Client: An aspartate next to a lysine stands out in the helical site on my target, a periplasmic heavy metal sensor from Hyphomicrobiales.

The target is: MVRHLAVELDASTEQQEKLRTIVRAAVKDVLPVREKMRAARGQARDLLLAQTVDRAGIEKLRAEQMALADATSKRVAQALGDAAEVLTPEQRRKLEDRMSSFGLMRGFWRG

My starting nanobody is: QVQLQESGGGLVQPGGSLRLSCAASGTDFSKSMMGWYRQAPGKERELVASIFVSGYTNYAESVEGRFTISRDNVKNTLYLQMNSLKPEDTAMYYCRDYDSGSWGQGTQVTVSS

A model of the two together, with the target as the first chain:
Amino acid sequence: MVRHLAVELDASTEQQEKLRTIVRAAVKDVLPVREKMRAARGQARDLLLAQTVDRAGIEKLRAEQMALADATSKRVAQALGDAAEVLTPEQRRKLEDRMSSFGLMRGFWRG
Amino acid sequence: QVQLQESGGGLVQPGGSLRLSCAASGTDFSKSMMGWYRQAPGKERELVASIFVSGYTNYAESVEGRFTISRDNVKNTLYLQMNSLKPEDTAMYYCRDYDSGSWGQGTQVTVSS
């Protein structure tokens, strides 16, 4: 992923190293939490298979999953912002121009 | 066995400050995401702030700019600096170690005139 982006934008070696550092830190933070969130499937199964249905326990599990999802999505947003700041305004414009090439053509066809 | 002990709660006037501490033992503190939660009477426990292994932090919108989460991996201690306290911050505050899934016993924070 980082290598593909670097080629598309002519990113310098320094920019590439900064992007790798940002991605590695985000992965290190997010992956263990996602693994804990996946493990909650076993907790949910145990609650539903219990002889007495613990509705308070189900709600606690739901609330915890939402809290972890919120924290990890915010962490990903922080990493995206950090990565965008590594790029120059011109590089960000190049990225936007490439993604918008069909949008510009669409505008001509409408207009 | 993992033990989390919160301290630093108390009674404070609106606009005041408190610093919560959470001492951790029996866990690999430096390798765990940590968080502060709070629970007001009759409400569900909610995430207040979290700090990742890398040191990145997240905050609930209601506390952003007023609270600061930090950690000391040498002392195995998690902190929550709470400034500009409001009555709606009144709650039992809990420390969480996400690696073990453990919770502390809580420390009461009461903000009232």

Consultant: That is target Asp29, which faces the binder's CDR2 loop. Numbering is sequential along each chain, with no antibody scheme. Every structure and effect on binding here comes from computation rather than experiment. Each candidate is compared with the incumbent, the best design so far.

Client: Binder Phe52 rests against target Asp29, Ala71 and Arg75, and Tyr98 in CDR3 against target Leu68. Which way does affinity move with F52N and Y98W?

Consultant: Sharply downward, in the prediction. No reliable pose emerges, so contacts cannot tell us which substitution is responsible.

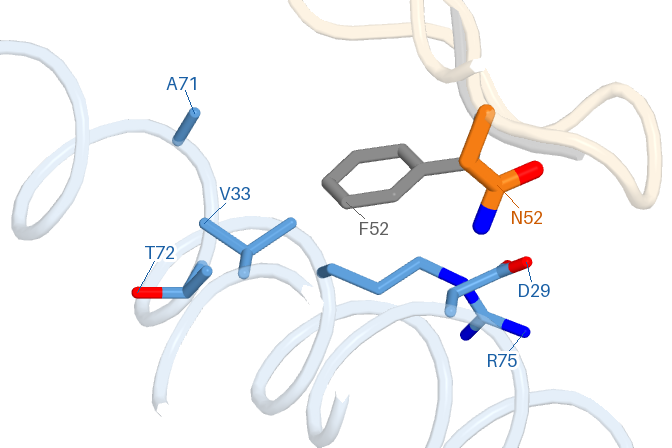
F52N laid onto the incumbent's pose, with the old side chain gray, the new one orange, and target residues including Asp29, Ala71 and Arg75 blue. The close-ups each come from a single predicted structure, whose polar contacts are dashed; the text counts only contacts that most of the models share.

Client: Binder Tyr56 lies against target Arg75 and Gln78 and hydrogen-bonds to Asp82. How does Y56F with F52N rank?

Consultant: Far below the incumbent in predicted binding, without a dependable pose. Phenylalanine lacks the hydroxyl for that bond, and asparagine offers little packing surface; either could matter.

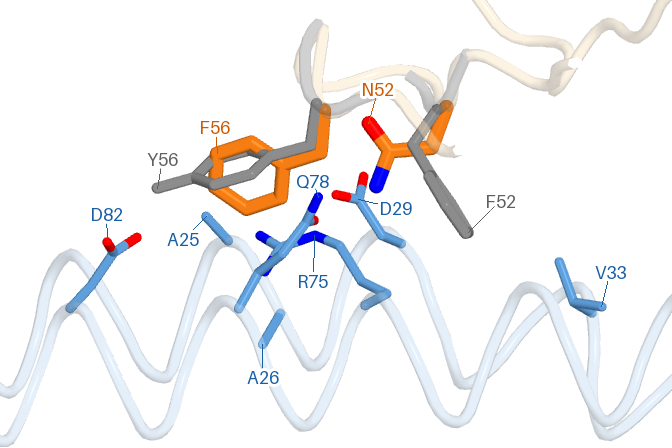
F52N and Y56F overlaid near target Asp29, Arg75 and Asp82.

Client: Binder Ser54 hydrogen-bonds to target Asp29, which Phe52 also touches. Do F52H and S54Y improve binding?

Consultant: No, predicted binding is much worse, and the placement is uncertain. Histidine is more polar than phenylalanine, and tyrosine may be too long to reproduce serine's bonding.

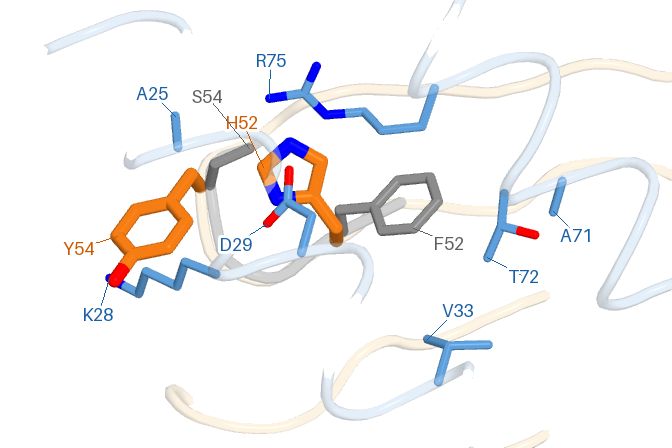
F52H and S54Y overlaid near target Lys28, Asp29 and Arg75.

Client: Where does affinity go with S54D and Y98F, which replace partners of target Asp29 and Leu68?

Consultant: Downward, as modelled. There is no trustworthy pose, but a carboxylate placed beside Asp29 would plausibly be repelled.

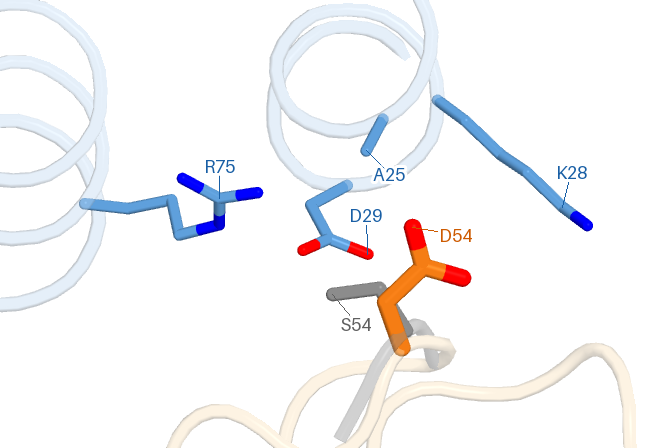
S54D with target Ala25, Lys28, Asp29 and Arg75.

Client: Binder Asn58 touches target Lys74 and hydrogen-bonds to Gln78, while Gly101 in CDR3 has no steady partner. How does N58F with G101H rank?

Consultant: Above the incumbent in predicted binding, so both carry forward. Phe58 gives up the hydrogen bond but still meets Lys74, and His101 reaches target Glu64 and Leu68. A ring may suit lysine's hydrocarbon stem, and histidine adds surface that glycine lacks, though their contributions cannot be separated.

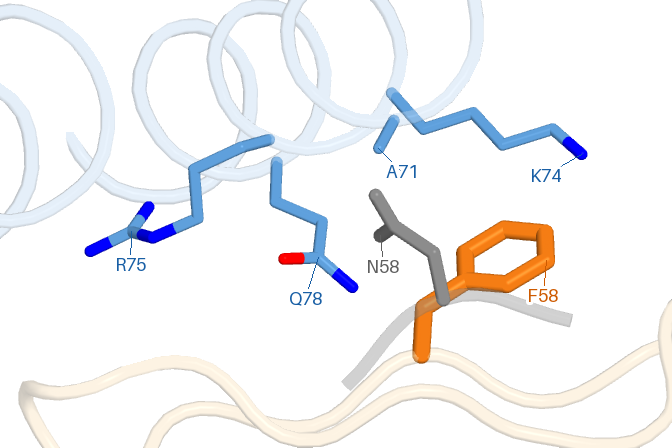
N58F with target Ala71, Lys74, Arg75 and Gln78.

Client: Do F52L and F58L improve binding? They replace the rings against target Asp29, Ala71 and Arg75, and against Lys74.

Consultant: No, computed binding is far weaker, with no settled pose. Leucine is still hydrophobic, so ring size or flatness may matter in at least one place.

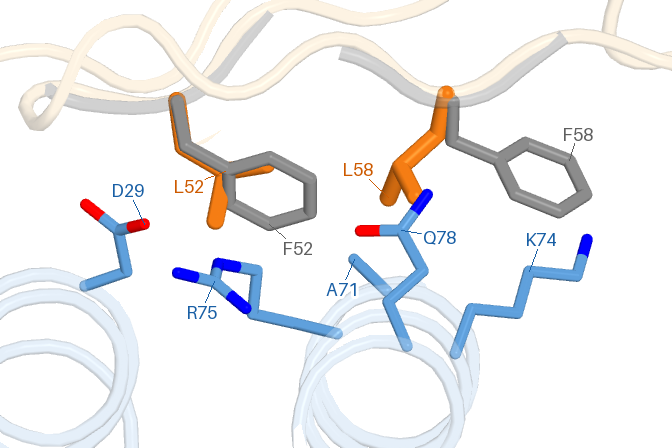
F52L and F58L overlaid near target Asp29, Ala71 and Lys74.

Client: Binder Tyr56 now leans on target Ala25 and Arg75, and Ser54 still bonds to target Asp29. Which way do S54G and Y56N move affinity?

Consultant: Steeply downward, by prediction. The pose is unresolved, but removing both serine's hydroxyl and tyrosine's ring could loosen CDR2's hold.

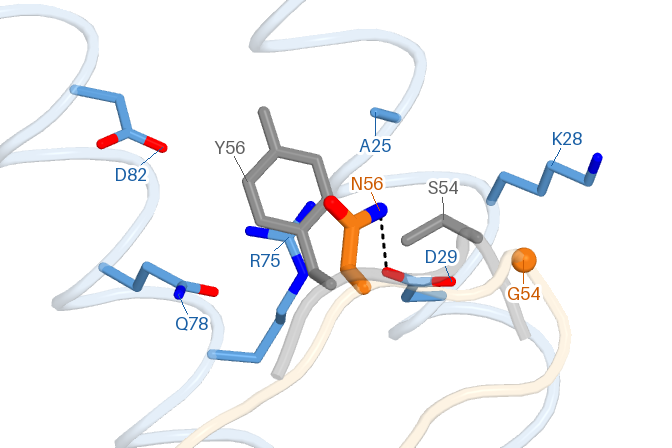
S54G and Y56N with target Ala25, Asp29 and Arg75.

Client: Binder Phe58 covers target Lys74, and His101 meets target Glu64 and Leu68. Where does F58D with H101G rank?

Consultant: Below the incumbent in modelled binding. Asp58 forms a salt bridge with Lys74, while Gly101 makes no lasting contact. The charge pair apparently fails to repay the packing lost across both positions.

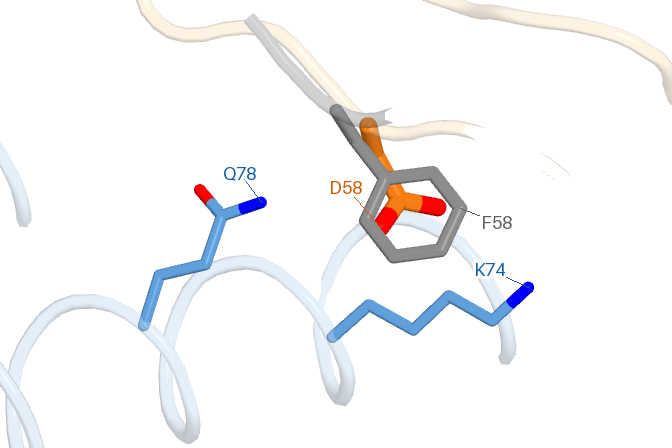
F58D with target Lys74 and Gln78.

Client: Do Y56W and F58K improve binding? The old rings contact target Ala25 and Arg75, and Lys74, respectively.

Consultant: No, expected binding is much worse, and no convincing pose appears. The new lysine might repel Lys74, and tryptophan might fit poorly.

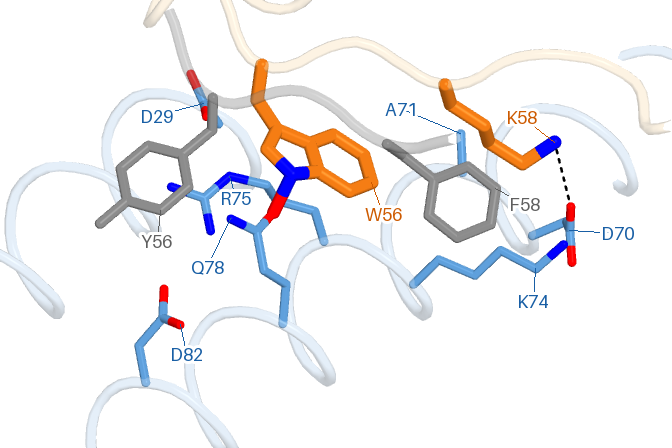
Y56W and F58K with target Lys74, Arg75 and Gln78.

Client: What happens to affinity with F52N and Y98F, at the contacts with target Asp29, Ala71 and Arg75, and with Leu68?

Consultant: It is predicted to fall greatly, with no clear pose. Every candidate containing F52N fares this way, which casts suspicion on it, although it never appears alone.

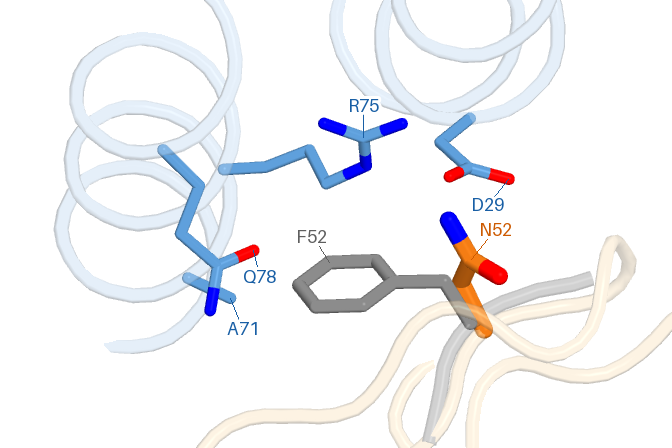
F52N overlaid near target Asp29, Ala71 and Arg75.

Client: Binder Thr57 has a backbone hydrogen bond with target Gln78. How does T57L rank when combined with F52L, beside target Ala71?

Consultant: Far below the incumbent in computed binding, with placement in doubt. A backbone bond can survive a side-chain change, so the missing ring is the likelier cause, though Leu57 could also disturb the loop.

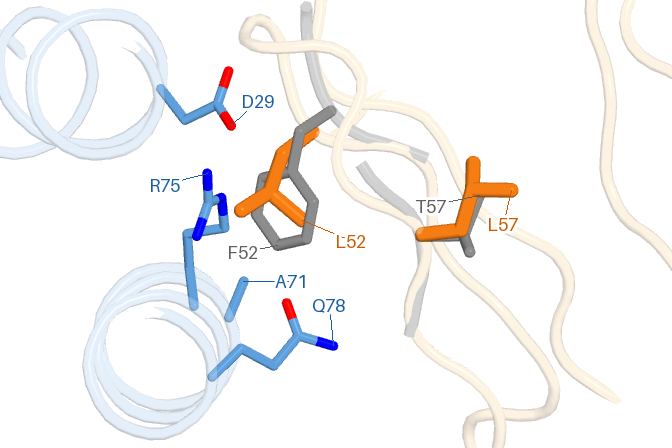
F52L and T57L overlaid near target Asp29, Arg75 and Gln78.

Client: Binder Met33 in CDR1 sits against target Ala71, and Asp99 in CDR3 now only grazes target Lys36. Do M33I and D99W improve binding?

Consultant: Yes, the prediction improves, and this becomes the incumbent. Trp99 spreads over target Pro32, Val33 and Lys36, with a backbone hydrogen bond to Lys36. Binder Ile33 just brushes target Val33 and Ala71, while Tyr98 gains target Ala67 and Ala71. Covering a nonpolar patch with tryptophan's broad ring probably helps, but the gain belongs to the pair.

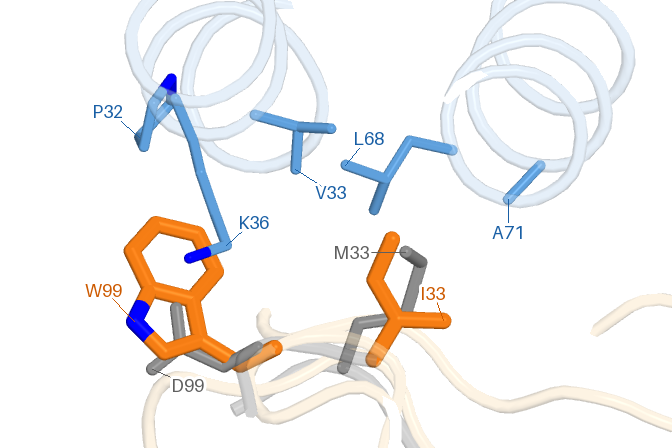
M33I and D99W with target Pro32, Val33, Lys36 and Ala71.

Client: Which way does affinity move with I33F and W99D, replacing that lightly touching isoleucine and broadly packed tryptophan?

Consultant: Far downward, as modelled. Binder Phe33 meets target Val33 and Leu68, but Asp99 scarcely reaches target Lys36. The binder shifts, gaining contacts that include a bond from Tyr56 to target Asp82, while Tyr56 leaves target Ala25 and Tyr98 leaves target Ala67 and Ala71. Lost tryptophan packing, extra bulk at Phe33, or both could explain it.

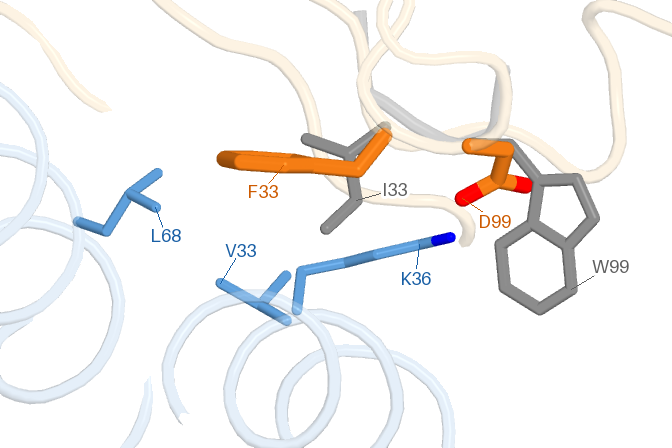
I33F and W99D near target Val33, Lys36 and Leu68, with the old binder laid onto the new pose.

Client: Binder Phe52 and Tyr56 share target Arg75 as a partner. How does F52I with Y56F rank?

Consultant: Far below the incumbent in predicted binding, with no reliable geometry. Branched isoleucine may be a poor stand-in for a flat ring against arginine; the cost of losing the hydroxyl remains unknown.

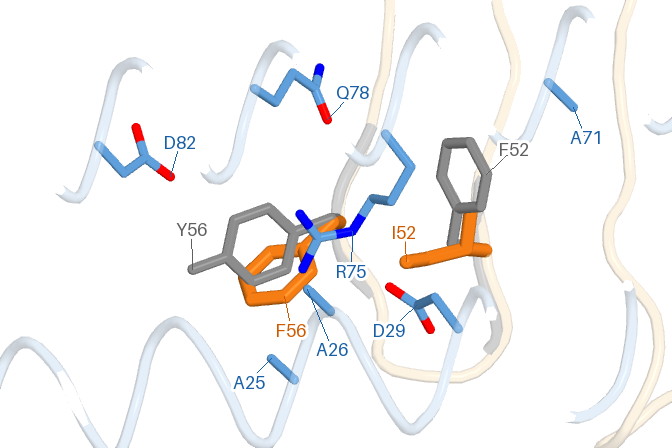
F52I and Y56F overlaid near target Ala25, Asp29 and Arg75.

Client: Binder Ser54 bonds to target Asp29 and, like Tyr56, now touches target Ala25. Do S54D and Y56A improve binding?

Consultant: No, it is predicted to weaken greatly. Without a credible pose, I can only suggest repulsion from Asp29 and the loss of tyrosine's packing.

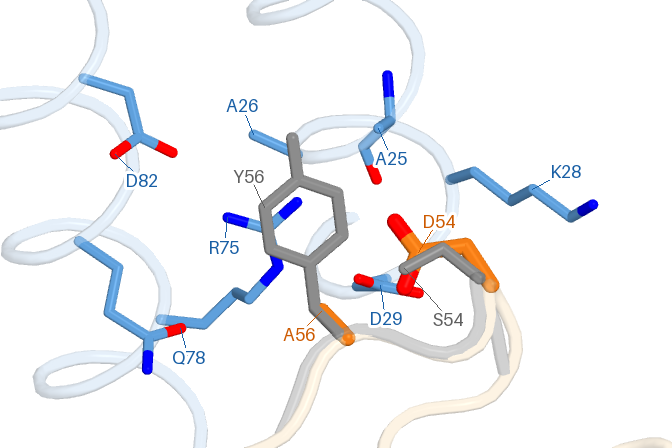
S54D and Y56A overlaid near target Ala25, Asp29 and Arg75.

Client: Where does affinity go if S54Y and Y56W enlarge those same partners of target Ala25, Asp29 and Arg75?

Consultant: Sharply downward, by computation. Tyr54 touches target Lys28 instead of bonding to Asp29. Trp56 lies along target Lys74, Arg75 and Gln78, hydrogen-bonding to the last. Backbone bonds from binder Val53 to Asp29 and Thr57 to Gln78 disappear, as does His101's contact with target Leu68. The added bulk seems to disrupt the surrounding fit.

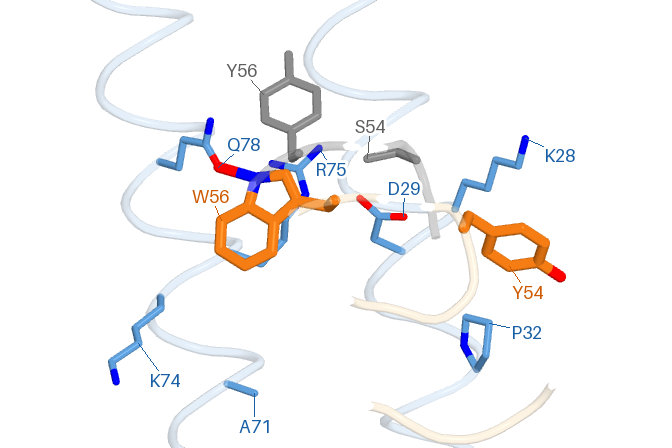
S54Y and Y56W with target Lys28, Asp29, Arg75 and Gln78.

Client: Binder Ile33 skims target Val33 and Ala71, while Tyr56 rests on target Ala25 and Arg75. How does I33G with Y56V rank?

Consultant: Far below the incumbent in expected binding, with an uncertain pose. Valine lacks tyrosine's reach, and glycine may leave the neighbouring loops less supported.

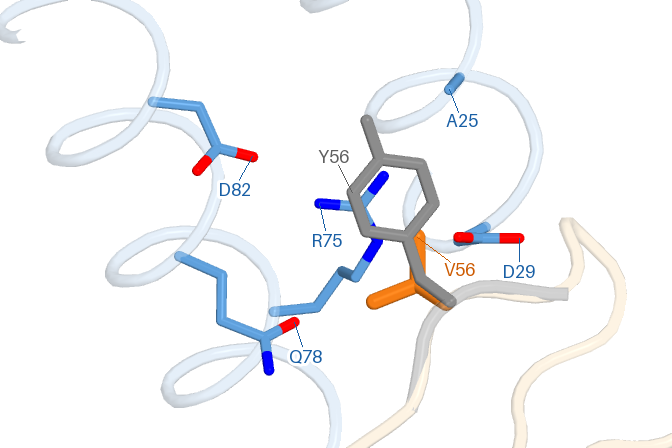
Y56V overlaid near target Ala25, Asp29 and Arg75.

Client: Do Y56D and F58N improve binding, replacing the rings on target Ala25, Arg75 and Lys74?

Consultant: No, modelled binding is much poorer, and no firm pose results. Small polar groups probably cannot replace the packing, even with positive charges nearby.

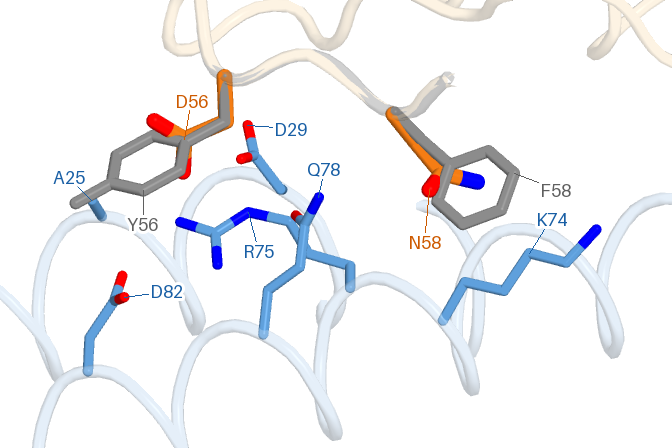
Y56D and F58N overlaid near target Ala25, Lys74 and Arg75.

Client: Which design is best overall?

Consultant: The one carrying M33I, N58F, D99W and G101H. Its predicted binding is far better than the starting nanobody's, with moderate confidence in the modelled interface.

Its sequence is: QVQLQESGGGLVQPGGSLRLSCAASGTDFSKSIMGWYRQAPGKERELVASIFVSGYTFYAESVEGRFTISRDNVKNTLYLQMNSLKPEDTAMYYCRDYWSHSWGQGTQVTVSS

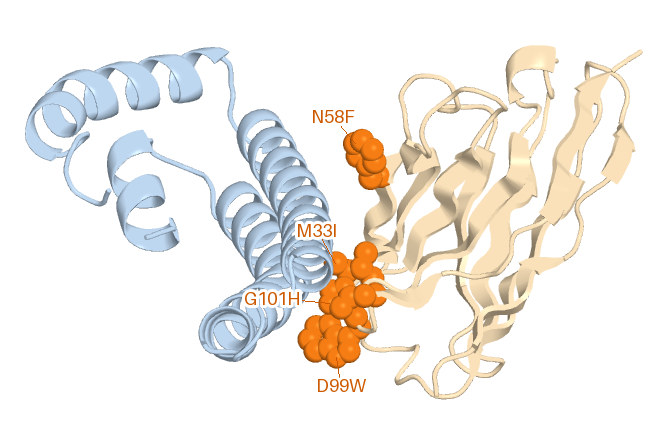
The whole final complex, with the target pale blue, the binder pale orange and side chains that differ from the start as orange spheres.

Client: So what does this target want from a binder?

Consultant: In CDR2, the predictions favor rings against the site's charged side chains and alanines: Phe52 on target Asp29, Ala71 and Arg75, Tyr56 on target Ala25 and Arg75, and Phe58 on target Lys74. They also favor a small hydrogen-bond donor, Ser54, at Asp29, with the backbone bonds of binder Val53 and Thr57 intact.

In CDR3, they favor broad aromatic coverage: Tyr98 on target Ala67, Leu68 and Ala71, Trp99 on target Pro32, Val33 and Lys36, and His101 on target Glu64 and Leu68. Isoleucine at binder position 33 accompanies this arrangement.

Because the substitutions come in pairs, each preference is an inference. With that caution, the predictions argue against replacing Phe52, putting acid or bulk at position 54, shrinking or enlarging Tyr56, and trading ring packing for a charge pair.